Q: The target is a DUF4296 domain-containing protein from Cytophagales: MKKLKLIIPIVIFLVSCGKNKLPEGILDEDKMVSVLIDIHIAEGLVSTLPINYDSSRTMYPMFENEVFRKHNVADSVFHRSLEYYLANPRIIDRIYARTIDSLNVIEKSGNTKETDDLPQ

The starting binder is an antibody Fv: VH: EVQLVESGGGLVQPGGSLKLSCAASGFTFSVSLINWVRQAPGKGLEWVARINIELYGYDTYYADSVKDRFTISRDDSKNTAYLQMNNLKTEDTAVYYCARELFPLLYAFDYWGQGTLVTVSS VL: QTVVTQEPSLTVSPGGTVTLTCGSSTGAVETGRNPNWVQQKPGQAPRGLIGSTSIKFSGTPARFSGSLLGGKAALTLSGVQPEDEAEYYCLLLQGSRYVFGGGTKLTVL

Modelled complex:
Amino acid sequence: MKKLKLIIPIVIFLVSCGKNKLPEGILDEDKMVSVLIDIHIAEGLVSTLPINYDSSRTMYPMFENEVFRKHNVADSVFHRSLEYYLANPRIIDRIYARTIDSLNVIEKSGNTKETDDLPQ
Amino acid sequence: EVQLVESGGGLVQPGGSLKLSCAASGFTFSVSLINWVRQAPGKGLEWVARINIELYGYDTYYADSVKDRFTISRDDSKNTAYLQMNNLKTEDTAVYYCARELFPLLYAFDYWGQGTLVTVSS
Amino acid sequence: QTVVTQEPSLTVSPGGTVTLTCGSSTGAVETGRNPNWVQQKPGQAPRGLIGSTSIKFSGTPARFSGSLLGGKAALTLSGVQPEDEAEYYCLLLQGSRYVFGGGTKLTVL
């Protein structure tokens, strides 16, 4: 008699559905993290330049474009992907947490200190 | 679900002090920036203070109207941000909101609390 | 002192199209200013709609779009609904600080 209350749950959540179910033109989570790491490093590099803040704001698009070129990612694809992940707070939270964890490892290895000087 | 809950508002006399809290849940608090924004009765939004994450040294920034009187802080182990308000003035009367900021060069203020009222009146 | 300027009020009919603008006293609004749009309905807390000029936050209806237009940030509502009656704030980055515009009261009649 109570079969309807029991059916919904279970099994489907065990399937790893993240990467294989992405819409066309959406970067996967690993790629998002890789791009975000380089964006944060680029922000750190710009903040250490001997230029005023207004000039640094003009230079960020140039550095962002170089990051996108390095990763073979169109600007529009990255921003659409970010909008997609923002629709699910748990996924975007995981992406950003992974990004910060990687930046912490880079800092501790002594590779760069620029990420500590983010202007924002 | 992402939640921000402000508390600690109330009635205080000019020259007094209050400490506001912003309790967060449903996200990784330690990797998000936190902003305080206020709204005086019948007025628009005014940005008040911003605090960065541990990776960026917990750097803090303030509006000129509150600089040297207000102090923003955070305790990542308690998922809570704070606003210590000293030497309060009648123009500090407002609803105070905390807001999450993820990706500081790309986004601001995607999730907001419901606010806490601070009234500074003799 | 950076001033961020918005139309004080605008009126639109249900189903119509309206564009809100956001200008800066320091010059043209470019992507580096990271324009954001915030909605506040009467008696409610603010809610983020759009960041980074054009990126919709979670739960932002498809009828909202953000852009740059004529040296200003722009929020366009296409197919306006009665529930869109609200105050809309623009937010710009200036240095490490944020500056809100004065807000636009949108009336849907």
């Amino acid at each position: 008699m109570k079969k309807l209350k029991l059916i919904i749950p279970i099994v489907i959540f065990l399937v790893s559905c993240g990467k294989n179910k992405l819409p066309e033109g959406i970067l996967d989570e690993d790629k998002m993290v890789s791009v975000l790491i380089d964006i944060h490093i680029a922000e750190g590099l710009v903040s250490t330049l001997p230029i005023n803040y207004d000039s640094s704001r003009t230079m960020y698009p140039m550095f962002e474009n170089e990051v996108f070129r390095k990763h073979n990612v169109a600007d529009s694809v990255f921003h659409r992907s970010l909008e997609y992940y923002l629709a699910n707070p748990r996924i975007i939270d995981r992406i950003y947490a992974r990004t910060i964890d990687s930046l912490n490892v880079i800092e501790k290895s002594g590779n760069t200190k620029e990420t500590d000087d983010l202007p924002q | 679900e992402v939640q921000l809950v402000e508390s600690g508002g109330g009635l205080v006399q000019p020259g007094g002090s209050l400490k506001l809290s912003c309790a967060a849940s449903g996200f990784t608090f330690s990797v998000s920036l936190i902003n305080w924004v206020r709204q005086a009765p019948g007025k628009g939004l005014e940005w008040v203070a911003r605090i960065n994450i541990e990776l960026y040294g917990y750097d803090t920034y303030y509006a000129d109207s509150v600089k040297d009187r207000f102090t923003i802080s955070r305790d990542d182990s308690k998922n809570t941000a704070y606003l210590q308000m000293n030497n309060l003035k009648t123009e500090d009367t407002a609803v105070y909101y905390c807001a999450r900021e993820l990706f500081p060069l790309l986004y601001a203020f995607d999730y907001w609390g419901q606010g806490t009222l601070v009234t500074v009146s003799s | 002192q950076t001033v961020v300027t918005q139309e004080p009020s605008l009126t639109v009919s249900p189903g119509g199209t309206v564009t809100l603008t956001c200008g800066s006293s320091t010059g043209a609004v470019e992507t580096g200013r990271n324009p954001n749009w915030v909605q506040q309905k009467p008696g409610q807390a603010p809610r983020g709609l759009i960041g980074s000029t054009s990126i919709k936050f979670s739960g932002t209806p498809a009828r909202f779009s953000g852009s740059l237009l004529g040296g200003k940030a722009a929020l366009t509502l296409s197919g306006v609904q009665p529930e869109d009656e609200a105050e809309y704030y623009c937010l710009l980055l200036q240095g490490s600080r944020y500056v809100f515009g004065g807000g636009t009261k949108l009336t849907v009649l």

Where do they meet?

A: On the target's helices. Heavy-chain residues contact target H40 and the stretch from P89 to L103, while light-chain residues reach target Y53, H79, E83 and A87. Numbering is sequential along each chain, not by an antibody scheme. All structures and outcomes here are computed, with no experimental confirmation.

Q: Is the mutant with heavy-chain F27R and Y56S and light-chain N34R a weaker or stronger partner?

A: Weaker, the prediction suggests. Originally, heavy-chain Y56 hydrogen-bonds to target H40, while heavy-chain F27 and light-chain N34 graze target D93 and R57, respectively. The mutant cannot be placed reliably, so blaming the loss of that bond is only a guess.

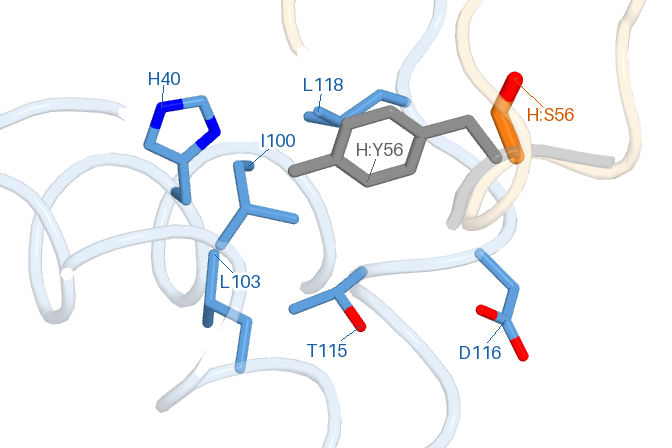
Heavy-chain Y56S is overlaid on the parent's pose, with the old side chain gray, the new one orange, and target residues including H40, I100 and L103 blue. Each close-up shows one of several predicted models, with close polar atoms joined by dashes; a bond that most other predictions lack is treated as absent in the text.

Q: Is binding lower or higher after heavy-chain L55V with light-chain S58V and G95Y?

A: Lower, as modelled. Beforehand, heavy-chain L55 rests against target L103, light-chain S58 meets target A87, and light-chain G95 makes a backbone hydrogen bond with target Y53. Shortening the leucine or replacing the flexible glycine could hurt, but the new arrangement is uncertain.

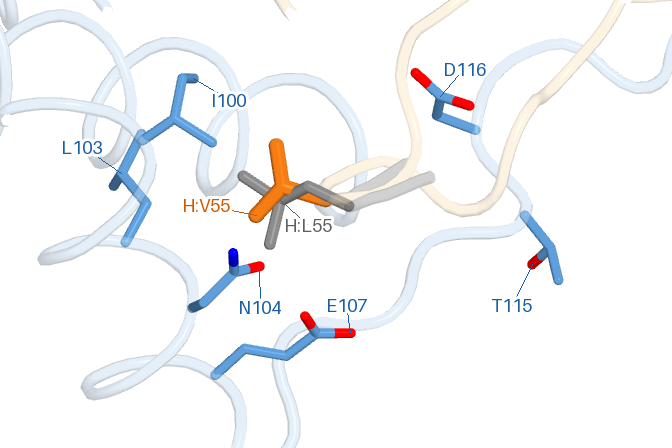
Heavy-chain L55V is shown with target I100, L103, N104 and E107.

Q: I need a binder at least as good as the parent sequence. Does heavy-chain I53Q clear that bar?

A: No, it is predicted to fall short. The isoleucine lies against target I100, and the mutant has no dependable pose. Polar glutamine probably suits that hydrophobic contact poorly.

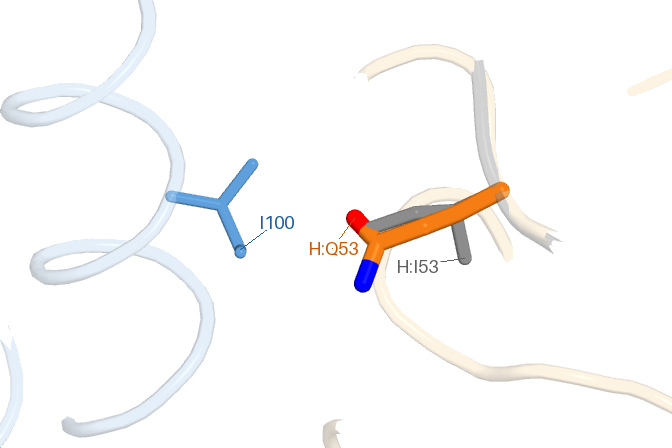
Heavy-chain I53Q is shown with target I100.

Q: Do heavy-chain V31I and light-chain T31S make a weaker or stronger partner?

A: Stronger, by prediction, and this becomes the parent sequence. Like the valine, the isoleucine nestles against target Y96, A97 and I100, perhaps filling the space better. Light-chain position 31 still skims target P61, and light-chain S58 loosens from target A87. Neither change can be credited alone.

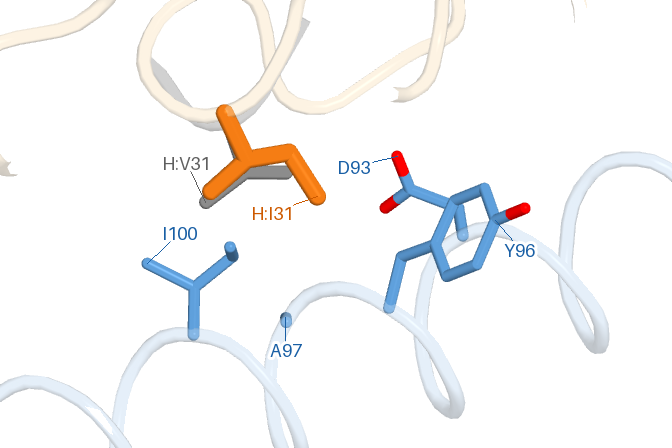
Heavy-chain V31I is shown with target D93, Y96, A97 and I100.

Q: Is binding lower or higher after heavy-chain T28R and I31M?

A: Much lower, as computed. Heavy-chain T28 holds target D93 through backbone and side-chain hydrogen bonds, and heavy-chain I31 covers target Y96, A97 and I100. Longer side chains may not fit, though no trustworthy pose shows this.

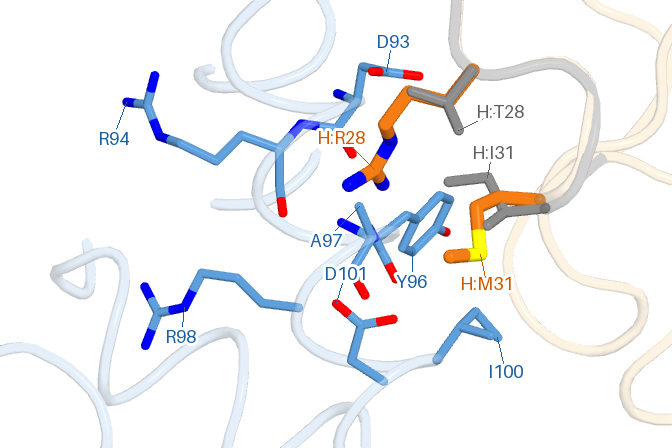
Heavy-chain T28R and I31M are overlaid on the parent's pose near target D93, Y96, A97 and I100.

Q: Does heavy-chain T28K with light-chain S58F at least match the parent sequence?

A: No, its predicted binding falls far short, and its placement is unclear. Lysine could complement target D93 in charge, but it removes the threonine hydroxyl bonded there. Phenylalanine adds bulk where the serine only brushes target L86 and A87.

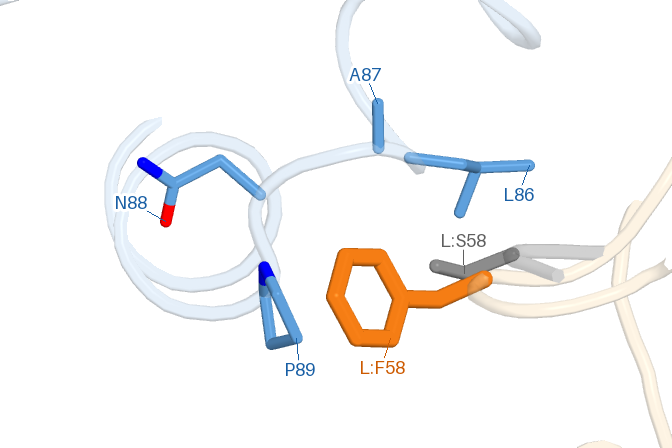
Light-chain S58F is shown with target L86, A87, N88 and P89.

Q: Is the mutant with heavy-chain Y56V and light-chain S58L weaker or stronger?

A: Far weaker, the model suggests. In this parent sequence, the tyrosine just reaches target H40, and the serine grazes target L86 and A87. Such faint contacts don't explain the drop, and the mutant lacks a reliable pose.

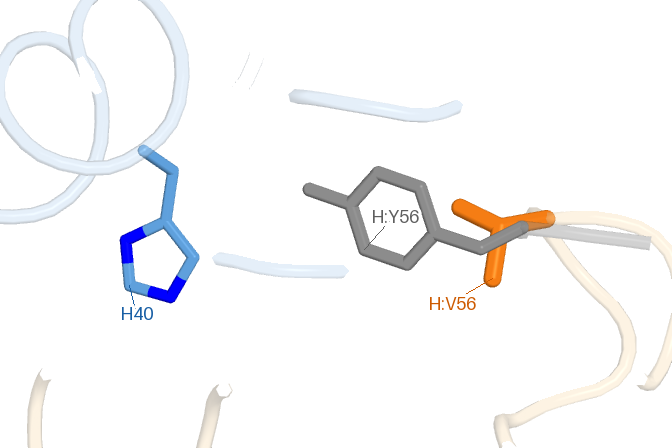
Heavy-chain Y56V is overlaid on the parent's pose near target H40.

Q: Is binding lower or higher after heavy-chain T28R, L102V and L106V?

A: Far lower, by prediction, with no convincing placement. The hydroxyl bonded to target D93 is removed again. Meanwhile, shorter valines replace heavy-chain L102, which leans on target Y96, and heavy-chain L106, which skims target L36 and L82. Any of these could contribute.

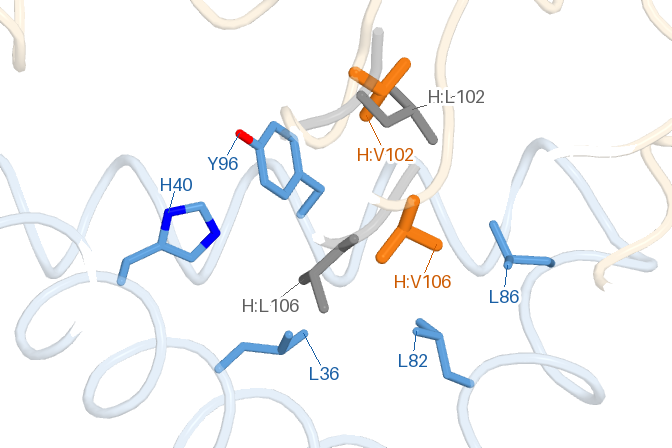
Heavy-chain L102V and L106V are shown with target L36, L82, L86 and Y96.

Q: Does heavy-chain T28D alone meet the parent sequence's standard?

A: No, it is computed to fall far below. The pose is uncertain, but aspartate would put a negative charge beside target D93. Since the arginine and lysine mutants also fare badly, the likely preference is for a small, neutral hydrogen-bond donor.

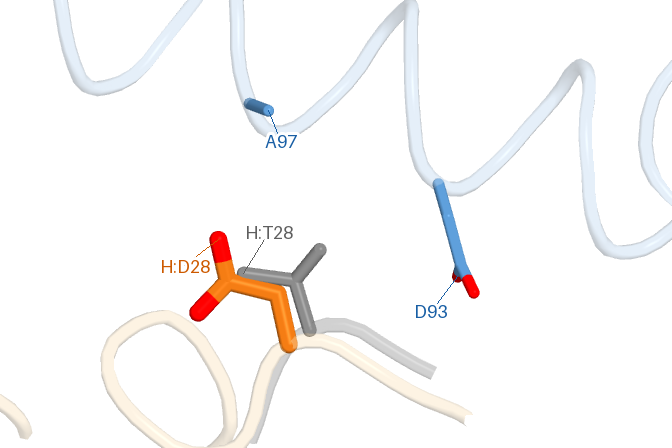
Heavy-chain T28D is shown with target D93 and A97.

Q: Does light-chain L93N give a weaker or stronger partner?

A: Stronger, it appears from the model, so it is carried forward. The leucine grazes target R57, whereas the asparagine grazes target Y53. Elsewhere, heavy-chain Y56 settles against target H40 and light-chain K56 against target E83, while light-chain Q94 loses a hydrogen bond to target D54. The benefit may therefore be indirect.

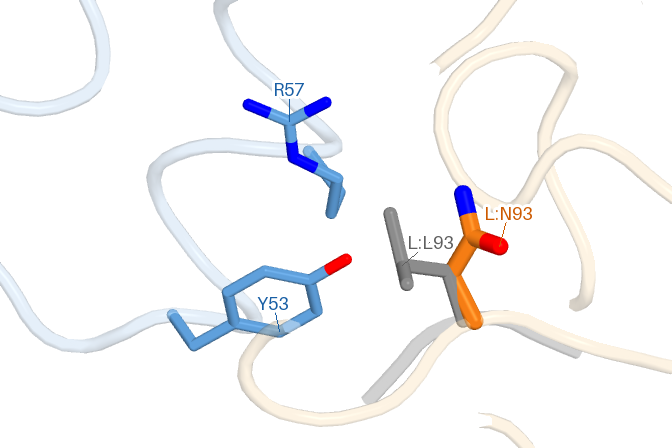
Light-chain L93N is shown with target Y53 and R57.

Q: Is binding lower or higher after heavy-chain L55F and light-chain Q94L?

A: Higher, as predicted, and both join the parent sequence. Phenylalanine keeps the leucine's contacts with target L103 and N104, possibly benefiting from its broader surface. Light-chain position 94 gives up a faint contact with target Y53. Heavy-chain F103 now meets target E43, and heavy-chain P104 meets target L36 and I39. Either change could be responsible.

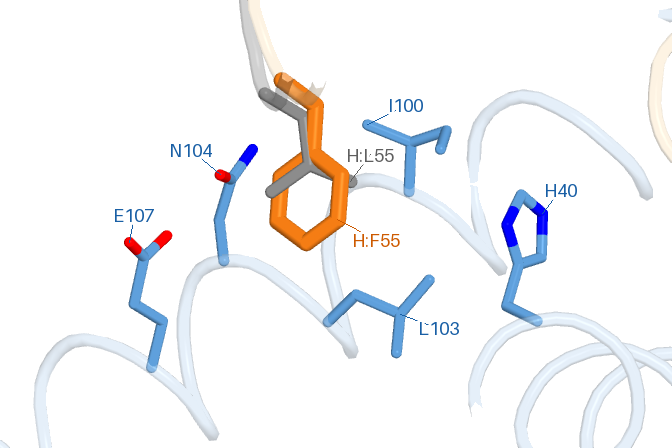
Heavy-chain L55F is shown with target I100, L103 and N104.

Q: Do heavy-chain I31M and L106F with light-chain S31D clear the new bar?

A: No, they miss it widely in the prediction, leaving no credible pose. Heavy-chain I31 sits against target Y96, A97 and I100, and heavy-chain L106 now against target L82 and L86. The replacements remain hydrophobic, so shape may matter, although the aspartate also adds charge near target P61.

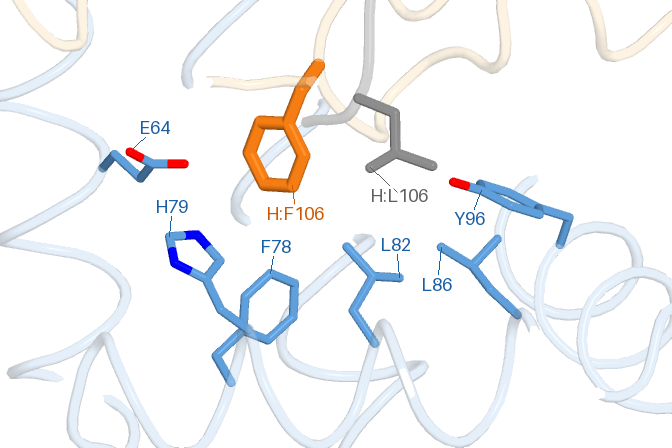
Heavy-chain L106F is shown with target F78, L82 and L86.

Q: Is the mutant with heavy-chain L105A and light-chain R33H weaker or stronger?

A: Apparently neither, as modelled, so the parent sequence stays. Alanine keeps the leucine's contacts with target I39 and F78 but drops L36 and E64. Histidine, like the arginine, brushes target D54 and R57, and also grazes T58. The leucine's bulk seems dispensable, unless the changes offset each other.

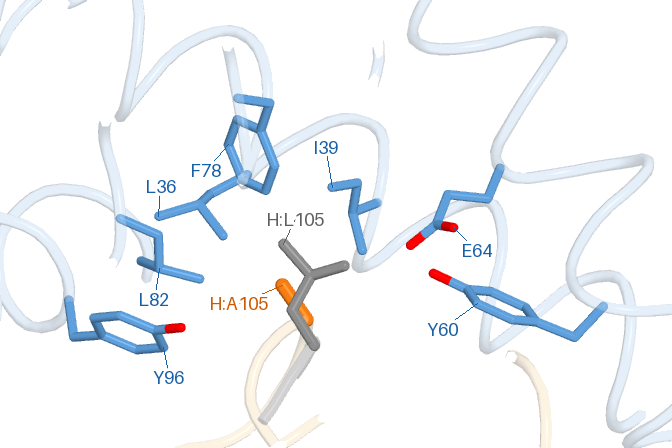
Heavy-chain L105A is shown with target L36, I39, E64 and F78.

Q: Is binding lower or higher after heavy-chain P104T and light-chain I55E?

A: Much lower, as computed, and the pose is unresolved. The proline fits against target L36, I39 and H40 and makes a backbone hydrogen bond with Y96. The isoleucine lies along target H79, L82 and E83. Threonine may loosen the loop, and glutamate may repel target E83.

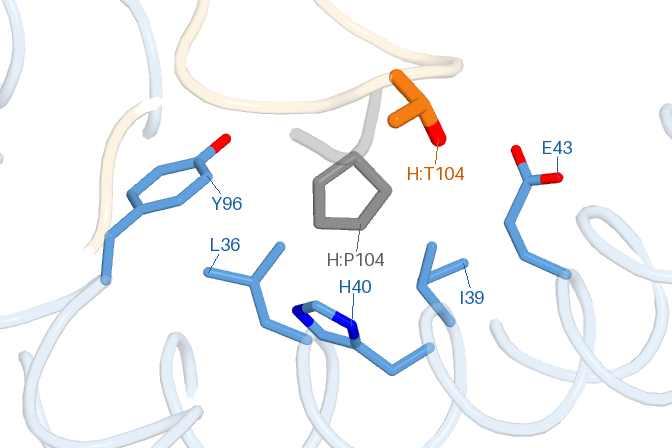
Heavy-chain P104T is overlaid on the parent's pose near target L36, I39, H40 and Y96.

Q: Does heavy-chain L105A with light-chain E30T and Y98R at least equal the parent sequence?

A: Yes, it is predicted to surpass it, and the changes are kept. Of the leucine's contacts, alanine retains only target F78. Threonine grazes target R57 as well as the glutamate's neighbour, target T58, while light-chain position 98 has no consistent contact before or after.

Heavy-chain R100 gains a salt bridge to target D93, and heavy-chain T28 and F55 settle against target D93 and I100, respectively. Heavy-chain I31 eases off target Y96, and heavy-chain P104 off target L36. This reseating may explain the gain, but no single change earns the credit.

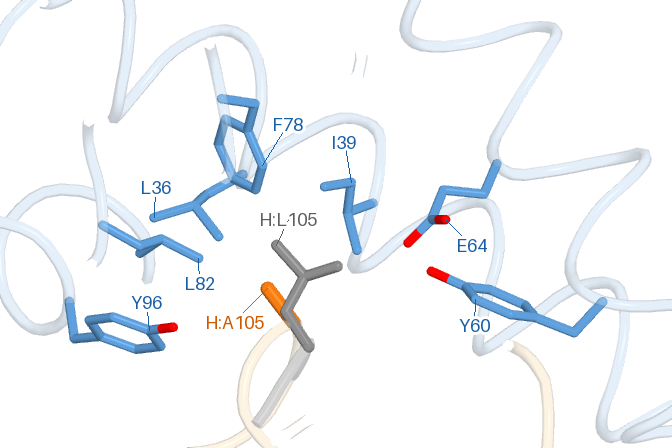
Heavy-chain L105A is shown with target L36, I39, F78 and L82.

Q: Which design is best overall?

A: That mutant, which is predicted to bind far better than the start. It carries heavy-chain V31I, L55F and L105A, and light-chain E30T, T31S, L93N, Q94L and Y98R.

Its sequence is: VH: EVQLVESGGGLVQPGGSLKLSCAASGFTFSISLINWVRQAPGKGLEWVARINIEFYGYDTYYADSVKDRFTISRDDSKNTAYLQMNNLKTEDTAVYYCARELFPALYAFDYWGQGTLVTVSS VL: QTVVTQEPSLTVSPGGTVTLTCGSSTGAVTSGRNPNWVQQKPGQAPRGLIGSTSIKFSGTPARFSGSLLGGKAALTLSGVQPEDEAEYYCLLNLGSRRVFGGGTKLTVL

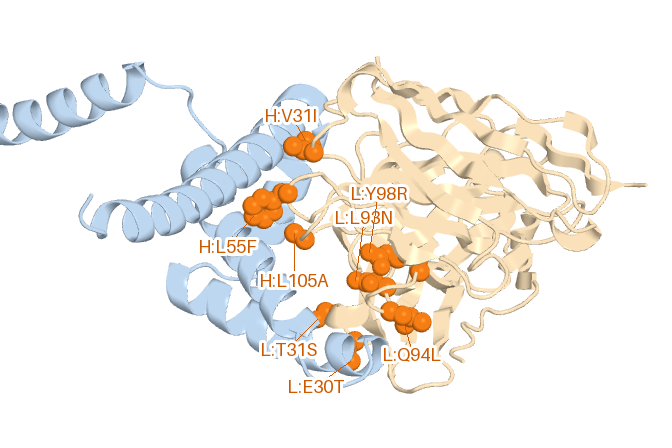
The whole final complex shows the target in pale blue, the binder in pale orange, and side chains that differ from the start as orange spheres.

Q: What does this target want from a binder?

A: The predictions favor hydrophobic heavy-chain I31, I53 and F55 around target I100, with heavy-chain T28 and R100 as hydrogen-bond and salt-bridge partners for target D93. They retain aromatic heavy-chain Y56, F103 and Y107 around target H40 and E43. Nonpolar heavy-chain L102, P104 and L106 cover target Y96, I39 and L82, while heavy-chain position 105 can be small. Light-chain I55 supplies a hydrophobic contact near target L82, and polar light-chain residues, including N93, suit the region around target D54 and R57.

The clearest things to avoid are aspartate at heavy-chain 28 and glutamine at heavy-chain 53. With less certainty, because the changes come in combinations, the predictions also disfavor positive charge at heavy-chain 28, methionine at heavy-chain 31, replacing heavy-chain Y56, P104 or L106, and enlarging light-chain S58.